The target is TusB, a sulfurtransferase complex subunit from Acinetobacter: MKSNQTLYLVQSTYAHTDAALNKLLQIHTMHDAIILMGDSVLFAEDQRLMHLENIYILENDAEILVSNLPTHIQCIHYAQFADLILNFTRSISLK

The starting binder is a nanobody, numbered sequentially rather than by an antibody scheme: EVQLVESGGGLVKPGGSLRLSCAASGFTGIIFFMAWFRQAPGKEREFVSAITDSGGTGYARSVKGRFTISRDNAKNSLYLQMNSLRAEDTAVYYCAAIELSDDEEEEEVFFYWGQGTLVTVSS

Folding the sequences together gives this model.
């Protein structure tokens, strides 16, 4: 069965990321993927993300994390980021 | 009518240099990610380099140290300085960009391609 796939770019500021994650929980489906970008990477250990699949963080953004990256989140380079955007039927930015 | 127009391709000998340019026009939002891809005859398109609106850069391993990406955010122009060129760098080079609207909390993201510029590295 072919399904639509959405790539979510979480580009919210630190102050807005709580609301962005709540929205993501309402709209995310199991075939979708999520990229945490900028300050939103500070929410990498947030419990809302523990039940979601296909979560990525750009390598440059991961540098601000104090601890190791959670095992359910994959660190990616710009090449992999571009491949994700190209392979998904649409991409949506959450700010 | 979003447009990405590449220029600067041509024929060059091994060890030579070229500078590619990409002019972006017709965008109404923010171009937060620009990139160069290339496609050699008979091969799949591959990533070359990317740069964000904040200046973060990335390079494919095969070009790191030889190629330098840069952009002019005011002009929405992208550049690729290619040094120490090799025969395997022969390809059509494509400019790509990702546009975001900056006026909504949730917005669709668009990926755009240029028409390409041919780089031939040959003795």

All structures and outcomes described here are computed, not measured.

The site combines a largely nonpolar helical face (target Tyr78, Ala79, Phe81, Ala82, Ile85 and Leu86) with a C-terminal strand leading to Lys95. The nanobody covers the helix with framework and CDR side chains, while its acidic CDR3 pairs with the backbone of target Ser91, Ser93 and Lys95 and reaches target Lys23. Each mutant is made from, and compared with, the parent sequence, meaning the best nanobody so far.

The first mutant combines Phe32→Leu in CDR1 with Glu106→Val in CDR3 and is predicted to bind more weakly. In the parent sequence, Phe32 rests against target Met37 and Phe81, while Glu106 forms a salt bridge with target Lys23 and touches Ile92 and Leu94. The edits remove an aromatic ring and a charge, but the mutant cannot be placed reliably, and their effects cannot be separated.

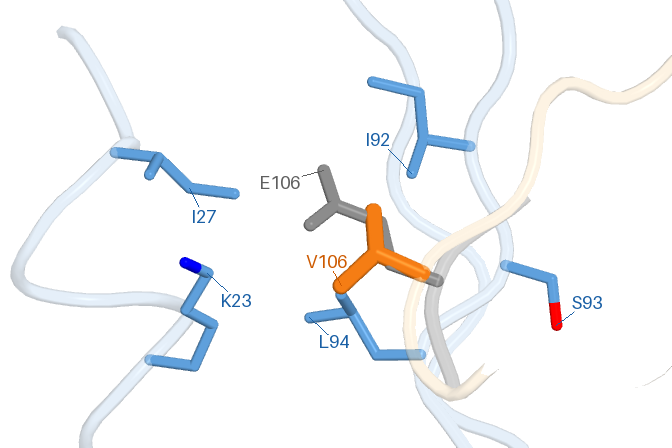
Glu106→Val is shown near target Lys23, Ile92 and Leu94, with the old side chain gray, the new one orange and target residues blue. In every panel, a dashed line is a polar contact in that particular model; the text counts only contacts that most of the models share.

With Phe32→Leu and the CDR3 edit Leu100→Trp, predicted binding is much weaker. Leu100 only grazes target Gln11, Ser93 and Lys95. A bulky indole may fit poorly there, and leucine may fill the space beside target Met37 less well than phenylalanine, but no dependable model shows either effect.

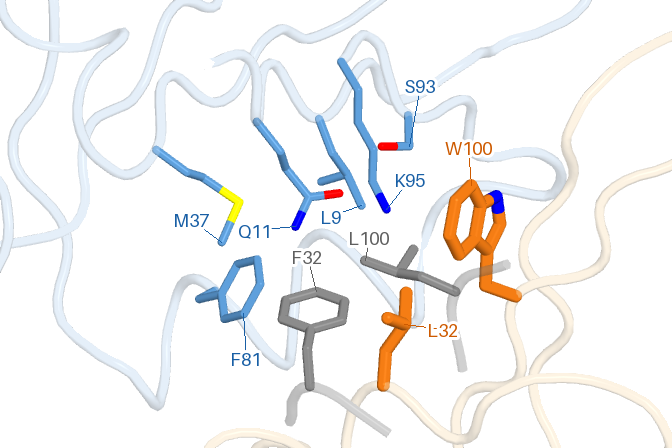
Leu100→Trp and Phe32→Leu are shown with target Gln11, Met37, Phe81 and Lys95.

A mutant carrying Phe32→Leu, Thr57→Arg, Gly58→Arg and Glu107→Asn is predicted to bind far more weakly. The arginines put long, charged side chains where CDR2 skims target Tyr78. Glu107 bonds to target Ser93 through its backbone, which asparagine could also do in principle. The new contacts remain uncertain.

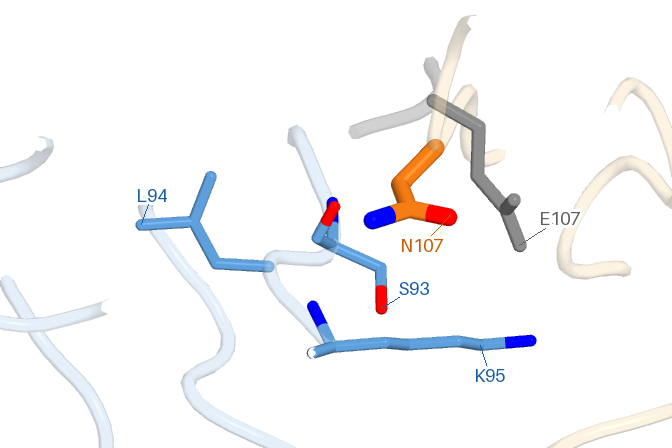
Glu107→Asn, overlaid on the parent pose, is shown with target Ser93, Leu94 and Lys95.

Pairing Phe32→Leu with Glu106→Pro weakens predicted binding. Proline cannot keep the salt bridge to target Lys23, and it constrains the backbone between two binder residues that pair with the target. No reliable pose emerges. Phe32→Leu is common to every mutant so far, which makes it suspect without isolating it.

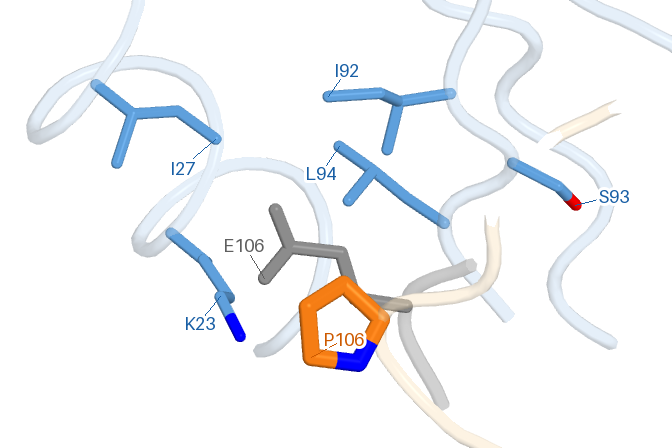
Glu106→Pro is shown with target Lys23, Ile92 and Leu94.

Gly58→Leu with Ser101→Asp gives a mutant expected to bind much more weakly. Gly58 lies at the edge of target Tyr78, and Ser101 in CDR3 makes a backbone hydrogen bond to target Lys95. Either position may need a small residue, although the complex is too uncertain to confirm this.

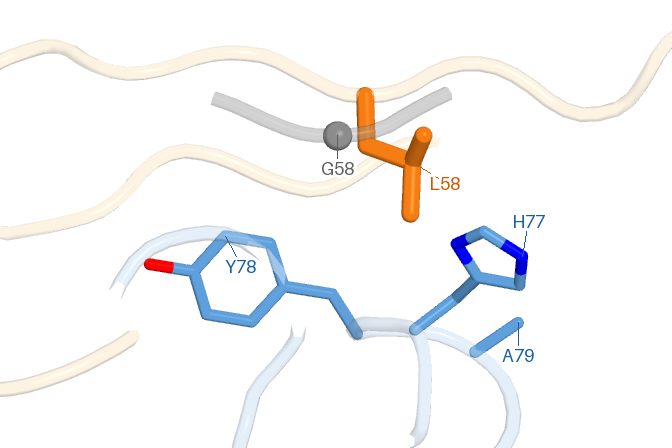
Gly58→Leu is shown with target His77, Tyr78 and Ala79.

The CDR3 mutant Glu99→Arg, Glu104→Asp is predicted to bind more tightly and becomes the parent sequence. Position 99 has no persistent target contact before or after, and position 104 still only brushes target Lys95. Target Ala82 exchanges binder Phe37 for Phe111 as a partner. The loop is now less negative, but the contacts do not explain the gain.

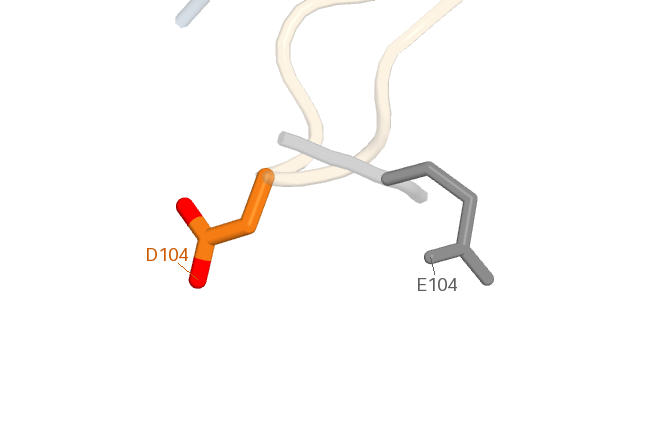
Glu104→Asp is shown, with no target residue near enough to draw.

Together, Gly56→Leu, Ser101→Gln, Asp104→Trp and Phe111→Val make predicted binding far weaker. Phe111, in CDR3, covers target Ala82, Ile85 and Leu86, a patch that valine is probably too short to span. The other edits add bulk near target Asn60, Tyr78 and Lys95. Without a trustworthy pose, any of them could contribute.

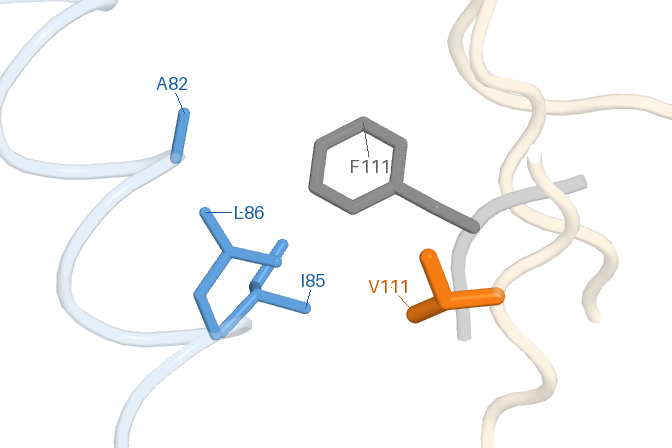
Phe111→Val is shown with target Ala82, Ile85 and Leu86.

The mutant with Ser101→Asp and Asp102→Gly is predicted to bind more weakly. Ser101 loses its hydrogen bonding to target Lys95, and neither new residue holds a steady contact, despite aspartate's complementary charge. Binder Leu100 also leaves target Gln11. Gains between binder Glu105 and target Lys95, and binder Glu106 and target Ile92, apparently do not compensate.

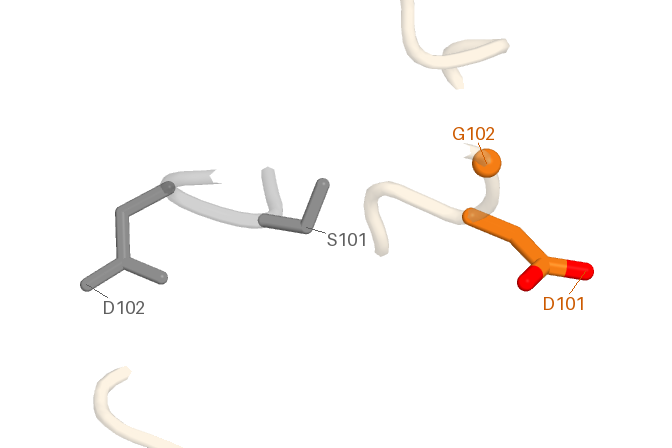
Ser101→Asp and Asp102→Gly are shown with the old binder overlaid on the new pose and no target residue within drawing range.

Combining Gly56→Ala, Ile98→Met, Leu100→Ile and Val109→Phe greatly weakens predicted binding. In the parent CDR3, Ile98 meets target Phe81, Leu100 meets target Gln11, and Val109 nestles against target Leu9 and Ser91 to Ser93. A phenyl ring at 109 might crowd the paired backbones, though the mutant's placement is unresolved.

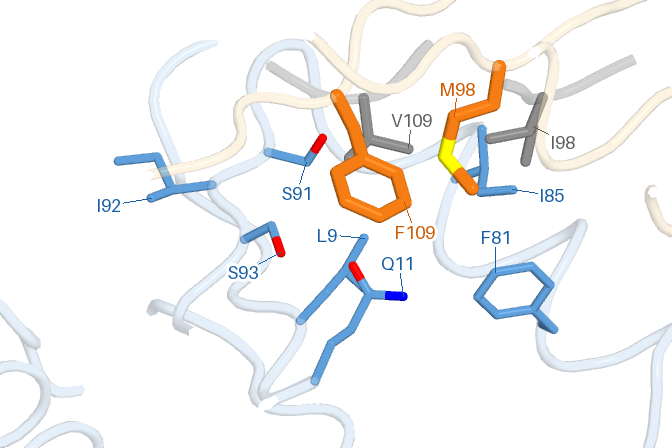
Val109→Phe and Ile98→Met are shown with target Leu9, Phe81, Ile85 and Ser91 to Ser93.

With Phe32→Leu, Asp103→Thr, Glu108→Val and Val109→Pro, the nanobody is predicted to bind far more weakly. Asp103 and Glu108 make only glancing contact, whereas Val109 pairs with the backbone of target Ser91. Proline lacks an amide hydrogen and suits strands poorly, so it is a plausible cause, but no firm pose supports this.

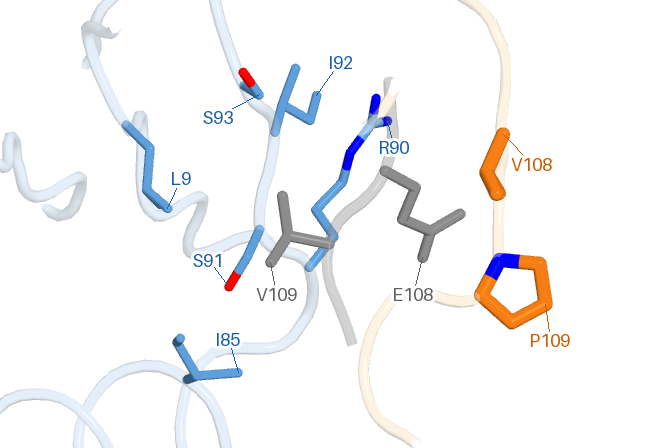
Val109→Pro and Glu108→Val, overlaid on the parent pose, are shown with target Leu9 and Arg90 to Ser93.

Thr52→Leu, Asp104→Glu, Val109→Leu and Phe111→Leu yield much weaker predicted binding. Thr52 in CDR2 lies against target Tyr78, Val109 against the strand and Phe111 against the helix. Although leucine is nonpolar, it changes the shape at each spot, which may spoil the fit. The resulting contacts cannot be assigned.

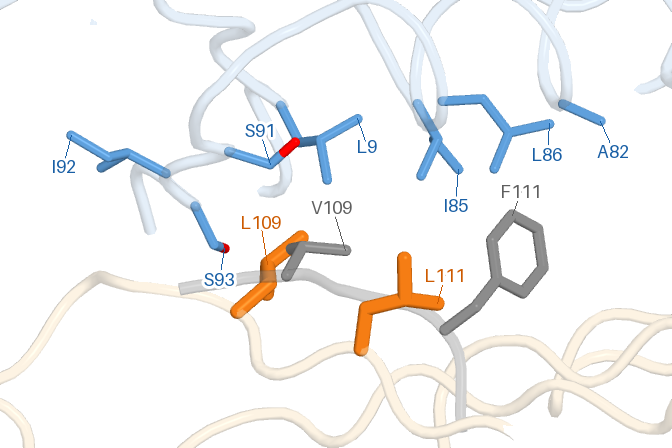
Val109→Leu and Phe111→Leu are shown with target Leu9, Ala82, Ile85, Leu86 and Ser91.

The mutant bearing Ile31→Leu, Ser54→Asn, Ile98→Leu and Glu106→Val is predicted to bind far more tightly, and all four edits pass into the parent sequence. Positions 31 and 54 have no steady target contact in either form. Leu98 keeps target Phe81 and adds Ile85. Val106 gives up the salt bridge but lies against target Lys23 and Leu94, while binder Glu105 takes over the bridge and gains backbone pairing with target Lys95.

Binder Glu108 also gains target Ile92, whereas Phe32 leaves target Phe81, Ser101 keeps only its backbone bond to target Lys95, and Val109 loses its packing against target Ser91. Better nonpolar fit with a preserved charge pair may explain the gain, though no edit is isolated. Glu106→Val also appears in the first mutant, so the accompanying edits evidently matter.

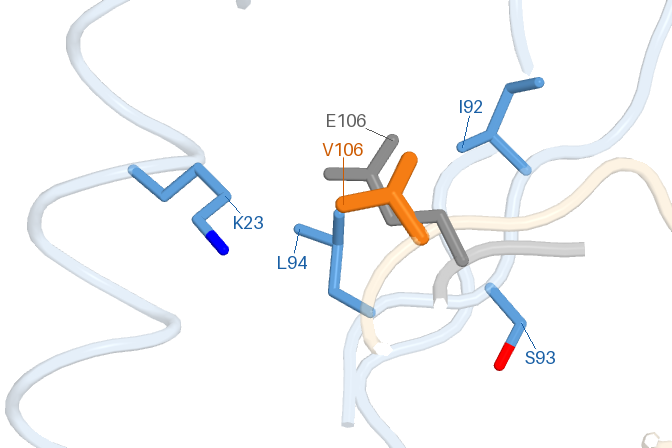
Glu106→Val is shown with target Lys23, Ile92, Ser93 and Leu94.

After Gly58→Leu and Glu107→Val, modelled binding is much weaker. Glu107 in the parent sequence both pairs with target Ser93 and forms a salt bridge with target Lys95, which valine cannot provide. Leucine at 58 may again crowd target Tyr78. No convincing pose distinguishes these explanations.

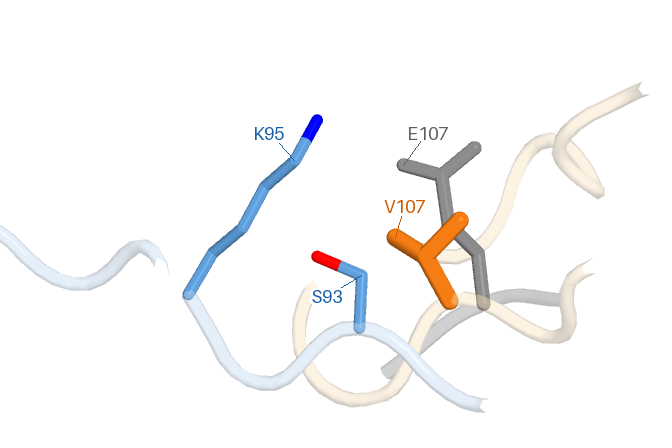
Glu107→Val is shown with target Ser93 and Lys95.

The combination Ala50→Ile, Thr52→Phe, Asp103→Trp and Glu105→Trp is predicted to bind far more weakly. The small Ala50 and Thr52 side chains sit against target Tyr78, and larger ones probably leave its ring too little room. Tryptophan at 105 also removes the charge that pairs with target Lys23. The mutant has no well-defined placement.

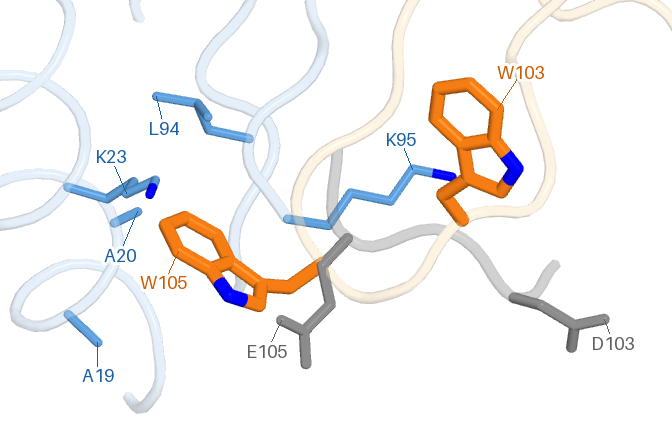
Glu105→Trp and Asp103→Trp are shown with target Lys23, Leu94 and Lys95.

Asp104→Glu with Phe111→Leu sharply weakens predicted binding. Glu104 retains the backbone hydrogen bond to target Lys95, while Leu111 holds target Ile85 and Leu86 but loses Ala82. Elsewhere, binder Glu108 leaves target Ile92, Val109 trades target Leu9 for Ser91, and binder Phe32 picks up Leu9. Loss of the broad ring at 111 seems the likelier cause, although both edits may contribute.

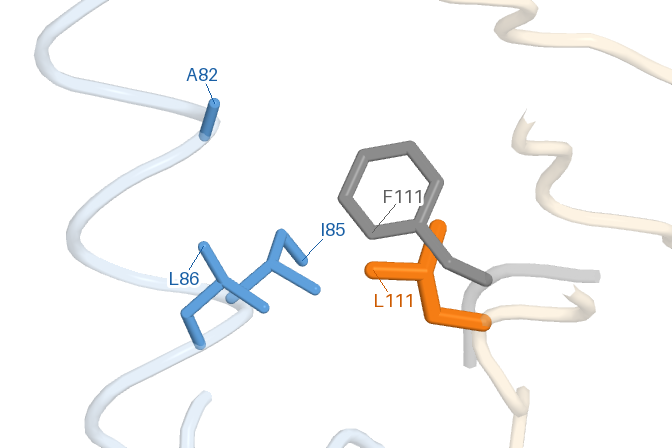
Phe111→Leu is shown with target Ala82, Ile85 and Leu86.

A mutant with Phe32→Tyr, Ser101→Arg, Asp104→Asn and Glu105→Leu is expected to bind much more weakly. Tyr32 keeps target Met37 and swaps Gln11 for Phe81. Arg101 and Leu105 preserve their backbone bonds to target Lys95, but Asn104 does not, and the salt bridge to target Lys23 disappears. A less acidic loop plausibly suits these lysines less well.

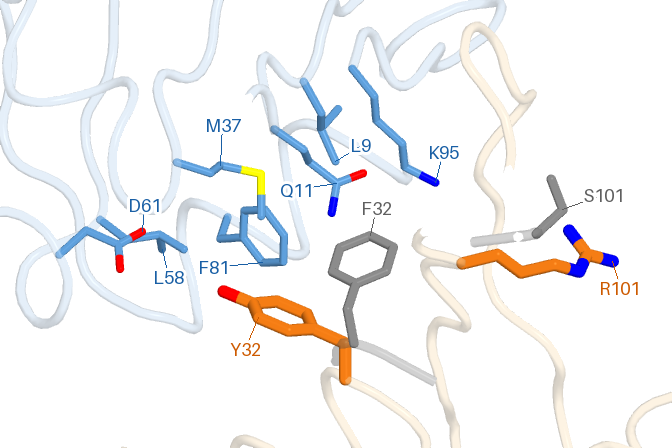
Phe32→Tyr and Ser101→Arg are shown with target Gln11, Met37, Phe81 and Lys95.

With Leu98→Met and Phe111→Ile, the nanobody is predicted to bind far more weakly. The original side chains together cover target Phe81, Ala82, Ile85 and Leu86. Flexible methionine and β-branched isoleucine may match this surface poorly, though their contacts cannot be modelled with confidence.

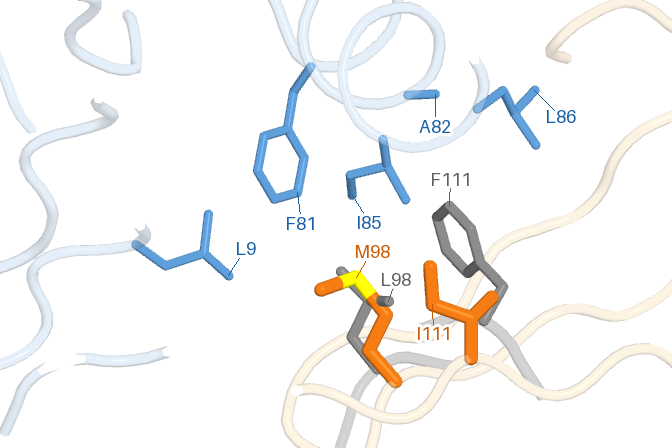
Leu98→Met and Phe111→Ile are shown with target Phe81, Ala82, Ile85 and Leu86.

The best design carries Ile31→Leu, Ser54→Asn, Ile98→Leu, Glu99→Arg, Glu104→Asp and Glu106→Val. It has a confidently modelled interface and is predicted to bind far more tightly than the starting nanobody.

Its sequence is: EVQLVESGGGLVKPGGSLRLSCAASGFTGILFFMAWFRQAPGKEREFVSAITDNGGTGYARSVKGRFTISRDNAKNSLYLQMNSLRAEDTAVYYCAALRLSDDDEVEEVFFYWGQGTLVTVSS

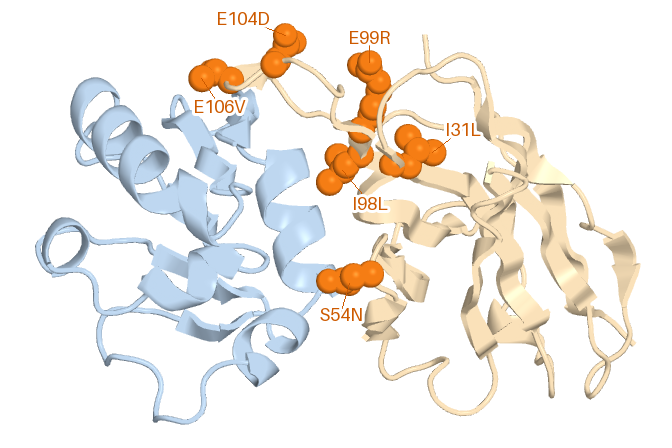
The final complex is shown with the target pale blue, the binder pale orange and side chains that differ from the start as orange spheres.

Against TusB, the predictions favor closely fitted nonpolar cover for the helix: binder Phe33 and Phe47 with small Ala50 and Thr52 around target Tyr78, and binder Leu98, Phe111 and Phe37 along target Phe81 to Leu86. Binder Phe32 and Leu100 extend this cover toward target Gln11, with Phe32 also on Met37. Along the strand, they favor backbone pairing through binder positions 105, 107 and 109, with compact valines at 106 and 109. Binder Glu105 and Glu107 supply negative charge for target Lys23 and Lys95, supported by backbone bonds from Ser101 and Asp104.

The predictions disfavor replacing the binder's Phe111 or Phe32, enlarging its small CDR2 residues near target Tyr78, putting proline in the pairing segment, and removing a lysine's acidic partner without a substitute. Because these edits always occur in combination, each caution is an inference from patterns across the mutants.